Researcher: The target is the S-protein homolog from Linum tenue: MIIIMARPSDSMAAAVYITNLLSEEILTVHCQSKDDDLGGHAVAVGATYHWDFGTNLRTLFWCKLAIEDKRIFFVAYDDDSREPGFGSWAACDDRLYGMPQDRLPFLKALWT

The starting minibinder is: MKKRKKRQKLILKVLFSLLKEVRKKLPKNMSKENQMKMQMLKLQMIGQIVKEVREKGIEDEEGIEKIAQKQMQKFLKKVEELNKKEKQ

Computed backbone of the complex, before any changes:
């Protein structure tokens, strides 16, 4: 007889946060993974769009950000990230910044 | 315009300094769940700073810092409440 042990949850909680810090523009956010397409979302100035998910060893989310005639395409969460369980990003007029919990913001990408 | 770029740079300068201050004041050893809640509260604080600066037409560093400090105190109070619940 094999004893079925309760598995530790590999829903090690993970989240991605995308905050609109633009001066005046609504930010359009479209994120997806191999298994999930989260659709388009409009994010008002000062607001944060986020989603929570259970992570595994291969979780990857990528995102497209859009304002007017500019866009950024970037990897928003990768299990190899330096901040496991978090992807936190802020869109500003000049660029997209990473917003880690444990260090200062860093440049991620420029609008194109 | 040029005013928007200048104000945005001042906002980021104030925010980076504020985040450095906040990091020193945050409780250690919070649960993963509360770390996620705290991150959302922090992002809400930052968003409110930007929103209030824009709504009030603040363009100088001193004014931005005043708004930032007000919002930081609100945030720290919420974090304190979160930390008290965890210790129960």
């Amino acid at each position: 007889m094999i004893i079925i042990m309760a598995r530790p949850s590999d829903s090690m909680a993970a989240a991605v946060y995308i905050t609109n810090l633009l001066s005046e523009e609504i930010l359009t956010v479209h994120c997806q993974s191999k298994d999930d397409d989260l659709g388009g979302h409009a994010v008002a100035v000062g607001a944060t769009y986020h989603w929570d998910f259970g992570t595994n060893l291969r979780t990857l989310f990528w995102c497209k950000l859009a304002i007017e005639d500019k866009r950024i395409f970037f990897v928003a969460y990768d299990d190899d990230s330096r901040e496991p369980g978090f992807g936190s990003w802020a869109a500003c007029d000049d660029r997209l910044y990473g917003m880690p919990q444990d260090r200062l913001p860093f440049l991620k990408a420029l609008w194109t | 315009m040029k005013k928007r770029k200048k104000r945005q740079k001042l906002i980021l300068k104030v925010l980076f300094s504020l985040l450095k201050e906040v990091r020193k004041k945050l409780p250690k050893n919070m649960s993963k769940e509360n770390q996620m809640k705290m991150q959302m509260l922090k992002l809400q604080m930052i968003g409110q700073i930007v929103k209030e600066v824009r709504e009030k037409g603040i363009e100088d560093e001193e004014g931005i810092e005043k708004i930032a400090q007000k919002q930081m105190q609100k945030f720290l109070k919420k974090v304190e409440e979160l930390n008290k619940k965890e210790k129960q």

Modeller: All structures and binding effects here are computed estimates that experiments would have to confirm.

Researcher: Binder G47, in helix 2, lies just within reach of target L21 and G46. Should G47→V be avoided?

Modeller: Yes, predicted binding drops. Valine rests against target G46, and binder R54 gains hydrogen bonds to the target backbone, but binder Q39 loses its bond to target M99. The added bulk may shift how the helix sits.

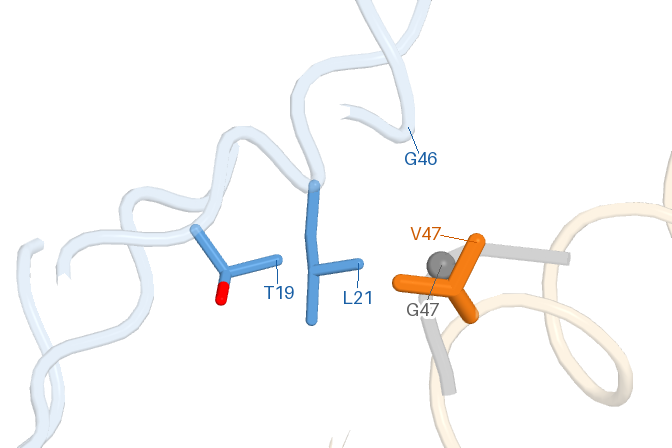
G47→V, with the old residue gray, the new one orange, and target T19, L21 and G46 blue. These views use one predicted model apiece and draw its polar contacts as dashes; the text follows the consensus of the predictions, so the two can differ.

Researcher: In helix 2, binder M36 contacts target A13, A14, A15 and F86, while binder R54 touches target V45. How would you categorise M36→I with R54→Q?

Modeller: Affinity-reducing, by prediction. Isoleucine keeps a backbone hydrogen bond to target Y17 but loses methionine's packing, while glutamine bonds to the backbone of target S23. The lost packing is a plausible cause, though neither replacement is isolated.

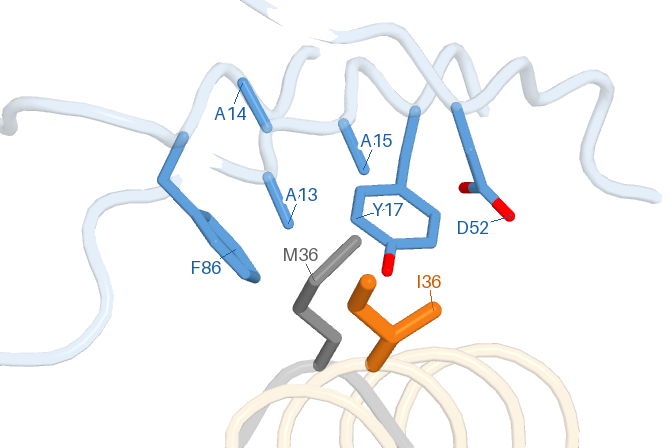
M36→I beside target A13, A14, A15, Y17 and F86.

Researcher: Binder R23, in helix 1, hydrogen-bonds to the backbone of target D102. How does R23→L fare against the parent sequence?

Modeller: It fares far better in the prediction and becomes the parent sequence. Leucine lies against target D102, R103 and L104, suggesting that this loop, despite its charges, rewards nonpolar packing more than a hydrogen bond.

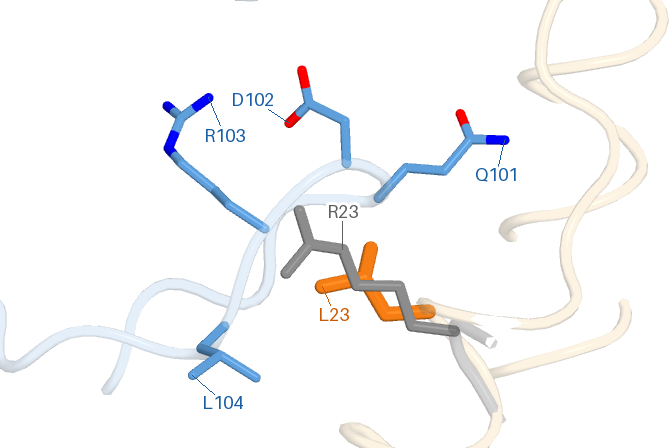
R23→L beside target D102, R103 and L104.

Researcher: Binder M36 covers target A13 to A15, and K42 on the same helix grazes target M99, P100 and Q101. Does M36→E with K42→L improve complementarity?

Modeller: No, modelled binding worsens greatly. Glutamate sits near the like charge of target D52, and leucine finds no lasting contact. Repulsion and lost packing at position 36 probably hurt, although K42→L may contribute.

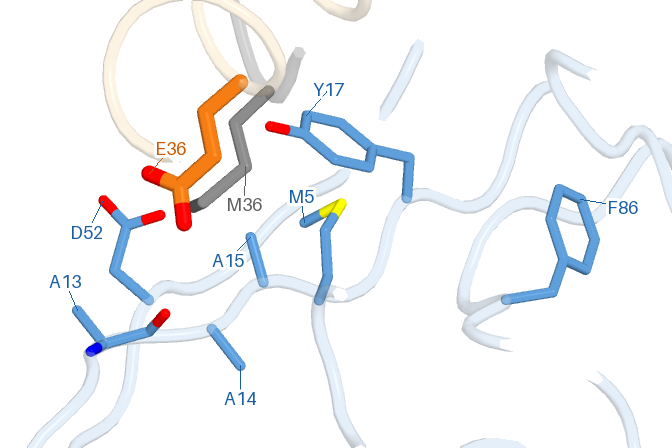
M36→E beside target A13, A14, A15 and D52.

Researcher: In helix 2, binder M40 touches target Y17 and H50, and binder I46 touches target L21. Is M40→L with I46→L tolerated without loss of affinity?

Modeller: Yes, predicted affinity even improves, and both replacements join the parent sequence. The leucines keep those contacts, and binder L40 adds target T48. Binder L43 and V50 also pick up target M99 and L21, respectively. The pair seems to seat the helix's nonpolar face more snugly.

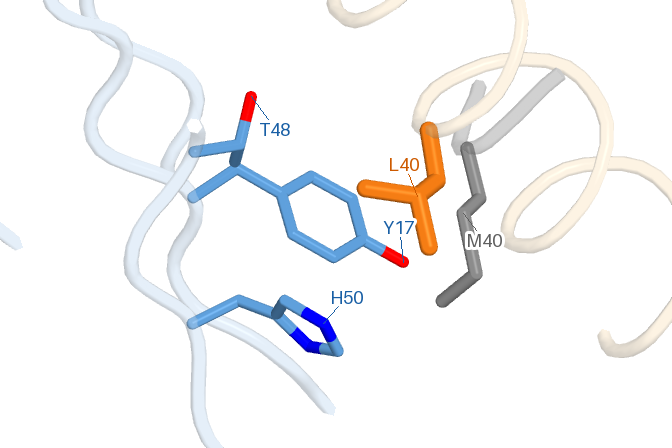
M40→L beside target Y17, T48 and H50.

Researcher: Binder I58 sits in a loop with no lasting target contact. With I58→V, would the complex be more or less stable?

Modeller: About equally stable, as computed, so the parent sequence stays. Valine does not engage the target either, which probably explains the indifference.

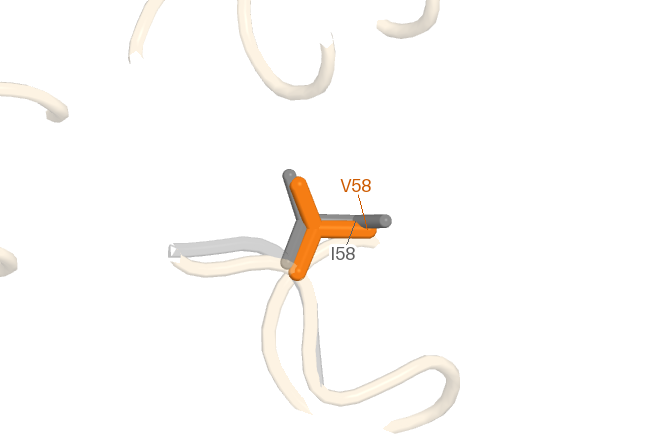
I58→V in a binder loop.

Researcher: Binder N34, in helix 2, also lacks a regular target partner. Should N34→A be avoided?

Modeller: Not necessarily; it is predicted to be neutral, though it is not kept. Alanine gains no contact, and binder M36 loses touch with target A15 at no apparent cost.

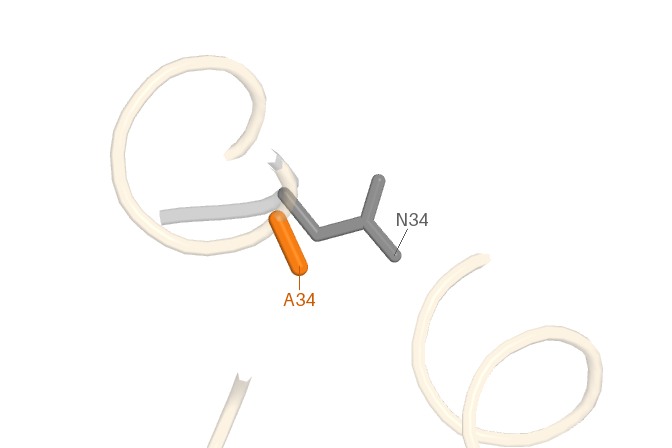
N34→A in the binder's second helix.

Researcher: Binder K32, in helix 2, brushes target M12, A13 and F86. Is K32→Q affinity-enhancing, affinity-reducing or affinity-neutral?

Modeller: Affinity-neutral in the model, leaving the parent sequence unchanged. Glutamine hydrogen-bonds to the backbone of target A13, and the salt bridge to target E24 passes from binder R4 to R54. The new bond may merely replace one to water.

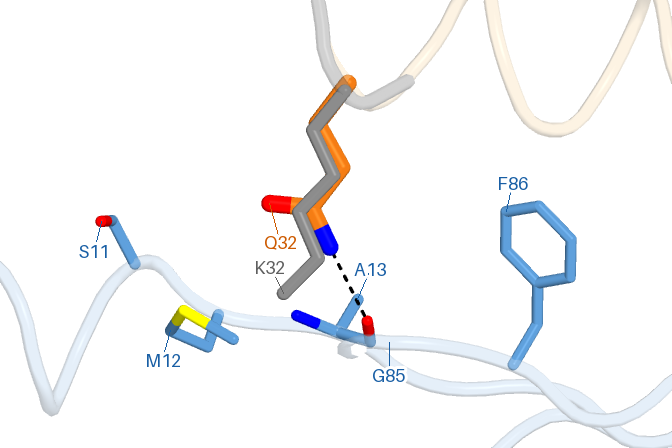
K32→Q beside target M12, A13 and F86.

Researcher: So binder K32 still brushes that patch, binder R54 touches target V45, and binder I58 has no partner. How does a design with K32→R, R54→M and I58→V fare?

Modeller: It is predicted to fare better, and all three enter the parent sequence. Arginine leans on target M12 and hydrogen-bonds to the backbone of P84, while methionine meets target S23. Since I58→V alone is neutral, the gain probably comes from one or both of the others.

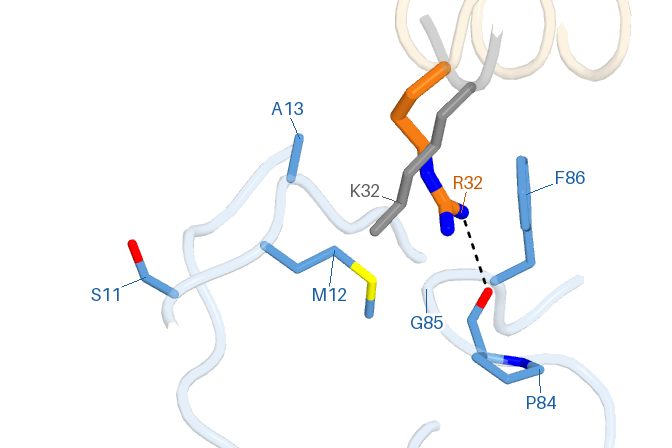
K32→R beside target M12, P84 and F86.

Researcher: In helix 1, binder Q8 hydrogen-bonds to target S23 and D93, and binder K20 lies against target L104. In helix 2, binder Q44 skims target T48. Do Q8→L, K20→A and Q44→Y together improve complementarity?

Modeller: No, predicted binding is far worse. The binder cannot be placed reliably, so there are no new contacts to interpret. Leucine cannot make glutamine's hydrogen bonds, alanine has little reach and tyrosine adds bulk; any of these could matter.

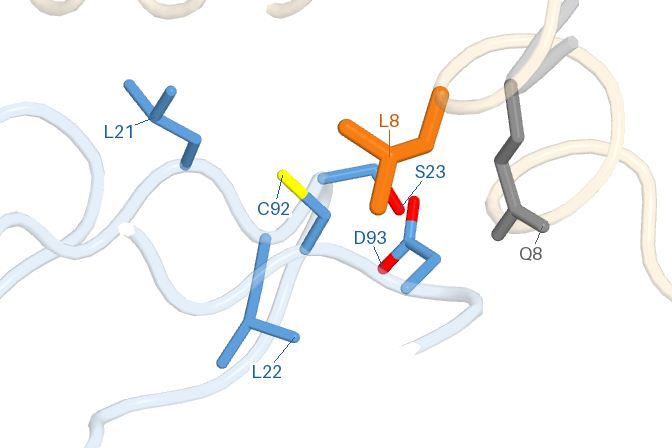
Q8→L overlaid on the parent's pose, beside target L21, S23 and D93.

Researcher: Binder F16, in helix 1, contacts target Y97 and P105, and binder G47 lies near target L21 and G46. Is F16→I with G47→Q tolerated?

Modeller: No, expected affinity falls sharply, and no trustworthy bound arrangement emerges. Crowding at position 47 would fit the valine result, but losing the aromatic ring could also count.

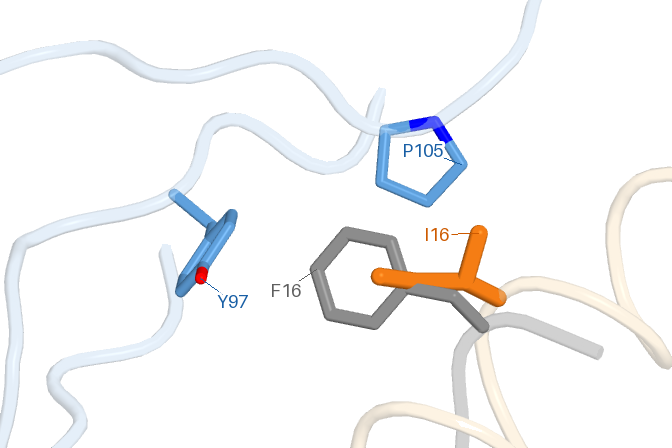
F16→I beside target Y97 and P105.

Researcher: Binder L19, in helix 1, rests on target P105. Would L19→M make the complex more or less stable?

Modeller: About equally stable in the model, and it is not adopted. Methionine reaches target M99 as well as P105, but the cost of ordering a more flexible side chain may cancel the benefit.

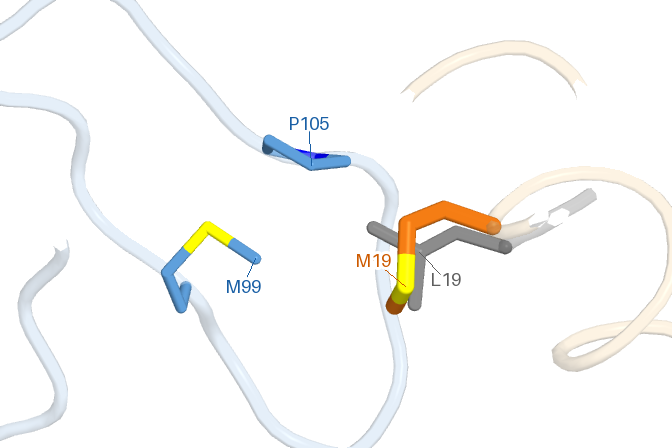
L19→M beside target M99 and P105.

Researcher: Returning to binder F16, against target Y97 and P105, should F16→Y be avoided?

Modeller: Not necessarily; computed binding is about the same, and phenylalanine stays. Tyrosine keeps target P105 and exchanges Y97 for L104, apparently an even trade.

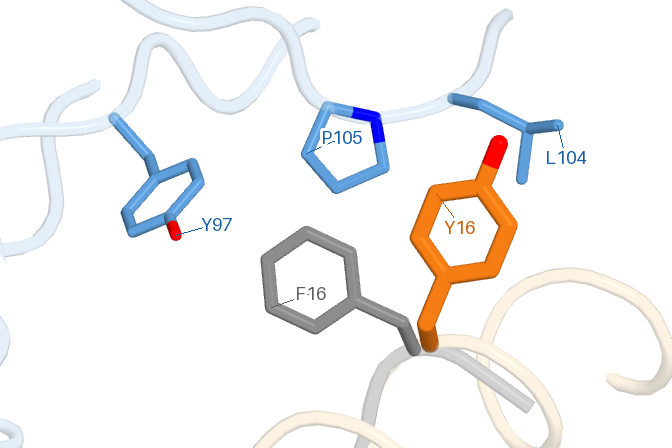
F16→Y beside target Y97, L104 and P105.

Researcher: Along helix 2, binder M36 contacts target A13, A14, D52 and F86, binder L46 meets target L21, and binder K51 grazes target V45. How would you categorise M36→S, L46→M and K51→L together?

Modeller: Affinity-reducing, as modelled. Serine keeps only target F86 and the backbone bond to Y17. Methionine adds target M99 and leucine settles on target V45 and G46, but binder Q39 loses packing. Every design replacing M36 has suffered, which suggests its long nonpolar chain matters, though none changes it alone.

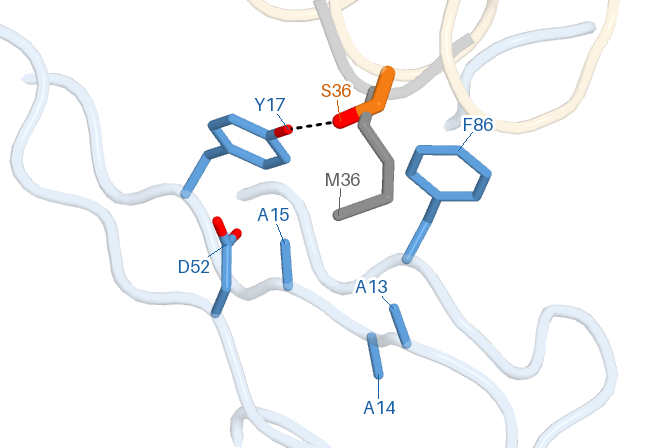
M36→S beside target A13, A14, Y17, D52 and F86.

Researcher: Binder L19 still rests on target P105. How does L19→Y compare with the parent sequence?

Modeller: It fares about equally in the prediction, so leucine stays. Tyrosine contacts target M99 and P105 and hydrogen-bonds to the backbones of M99 and P100. Binder K42 loses its own bond to target P100, perhaps offsetting the gain.

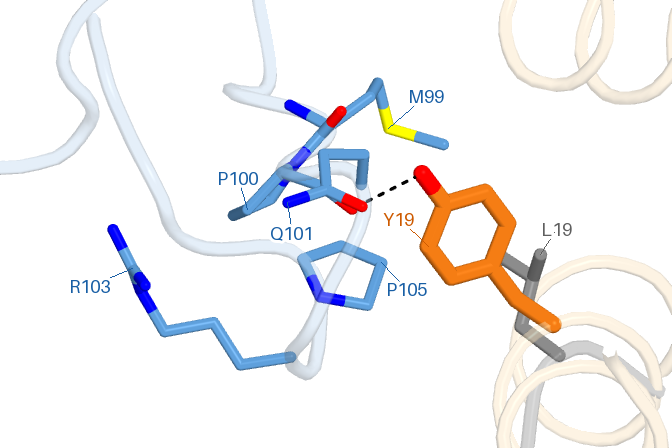
L19→Y beside target M99, P100 and P105.

Researcher: Binder loop residue L26 skims target Q101, binder L46 meets target L21, and binder G47 lies near target L21 and G46. Does combining L26→A, L46→M and G47→F improve complementarity?

Modeller: No, modelled binding worsens greatly, and the binder's placement is too uncertain to assign contacts. A phenyl ring where glycine approaches the target is the likeliest problem, given the other designs changing that position, but its effect is not isolated.

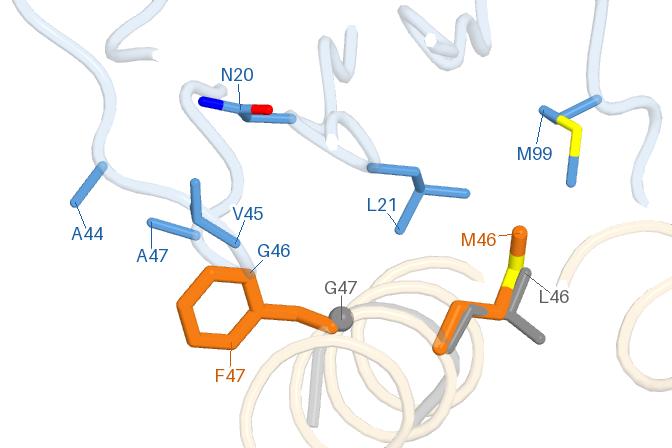
G47→F and L46→M overlaid on the parent's pose, beside target L21, V45, G46 and M99.

Researcher: Binder F16 contacts target Y97 and P105, and binder L43, in helix 2, contacts target Y17 and M99. Is F16→M with L43→Y tolerated?

Modeller: No, much of the predicted affinity is lost. Methionine keeps phenylalanine's partners, while tyrosine adds target T19 and S88 and hydrogen-bonds to S88 and the M99 backbone. Binder Q39 loses those same two bonds, and binder K42 loses its bond to target P100. Tyrosine may be displacing a better arrangement, though F16→M could share the blame.

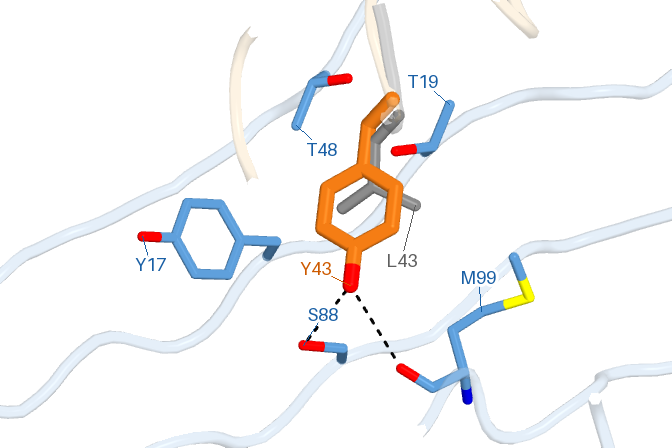
L43→Y beside target Y17, T19, S88 and M99.

Researcher: Which design is best overall?

Modeller: The one carrying R23→L, K32→R, M40→L, I46→L, R54→M and I58→V, with a confidently modelled interface and far better predicted binding than the start. Its sequence is: MKKRKKRQKLILKVLFSLLKEVLKKLPKNMSRENQMKMQLLKLQMLGQIVKEVMEKGVEDEEGIEKIAQKQMQKFLKKVEELNKKEKQ

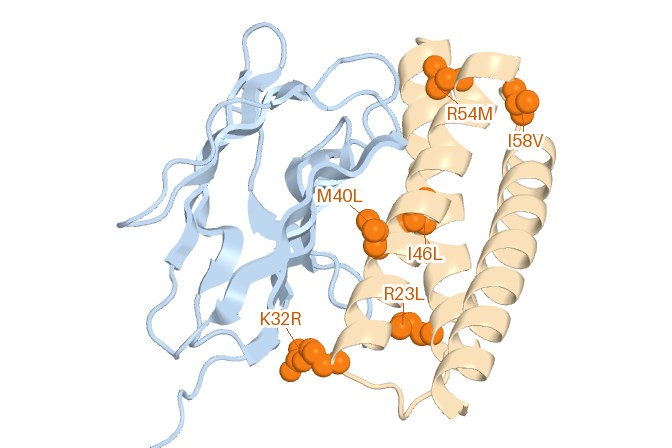
The final complex, with the target pale blue, the binder pale orange and side chains that differ from the start as orange spheres.

Researcher: What does this target want from a binder?

Modeller: The predictions favor two helices with a largely nonpolar face. On helix 1, the clearest gain is leucine at 23, against target D102 to L104. Near target P105, binder position 16 accepts phenylalanine or tyrosine, and 19 accepts leucine, methionine or tyrosine.

On helix 2, the evidence comes mostly from combined replacements. It favors methionine at 36 against target A13, A14 and F86, leucines at 40 and 43 around target Y17, and leucine at 46 joining binder V50 on target L21, with arginine at 32 and methionine at 54 at the edges. The best design also keeps polar links from binder Q39 to target S88 and M99, binder Q8 to target S23 and D93, and binder R4 to target E24.

The predictions argue against enlarging binder G47, putting a short or acidic side chain at 36, or adding bulk at 43 that competes with binder Q39 for its hydrogen bonds.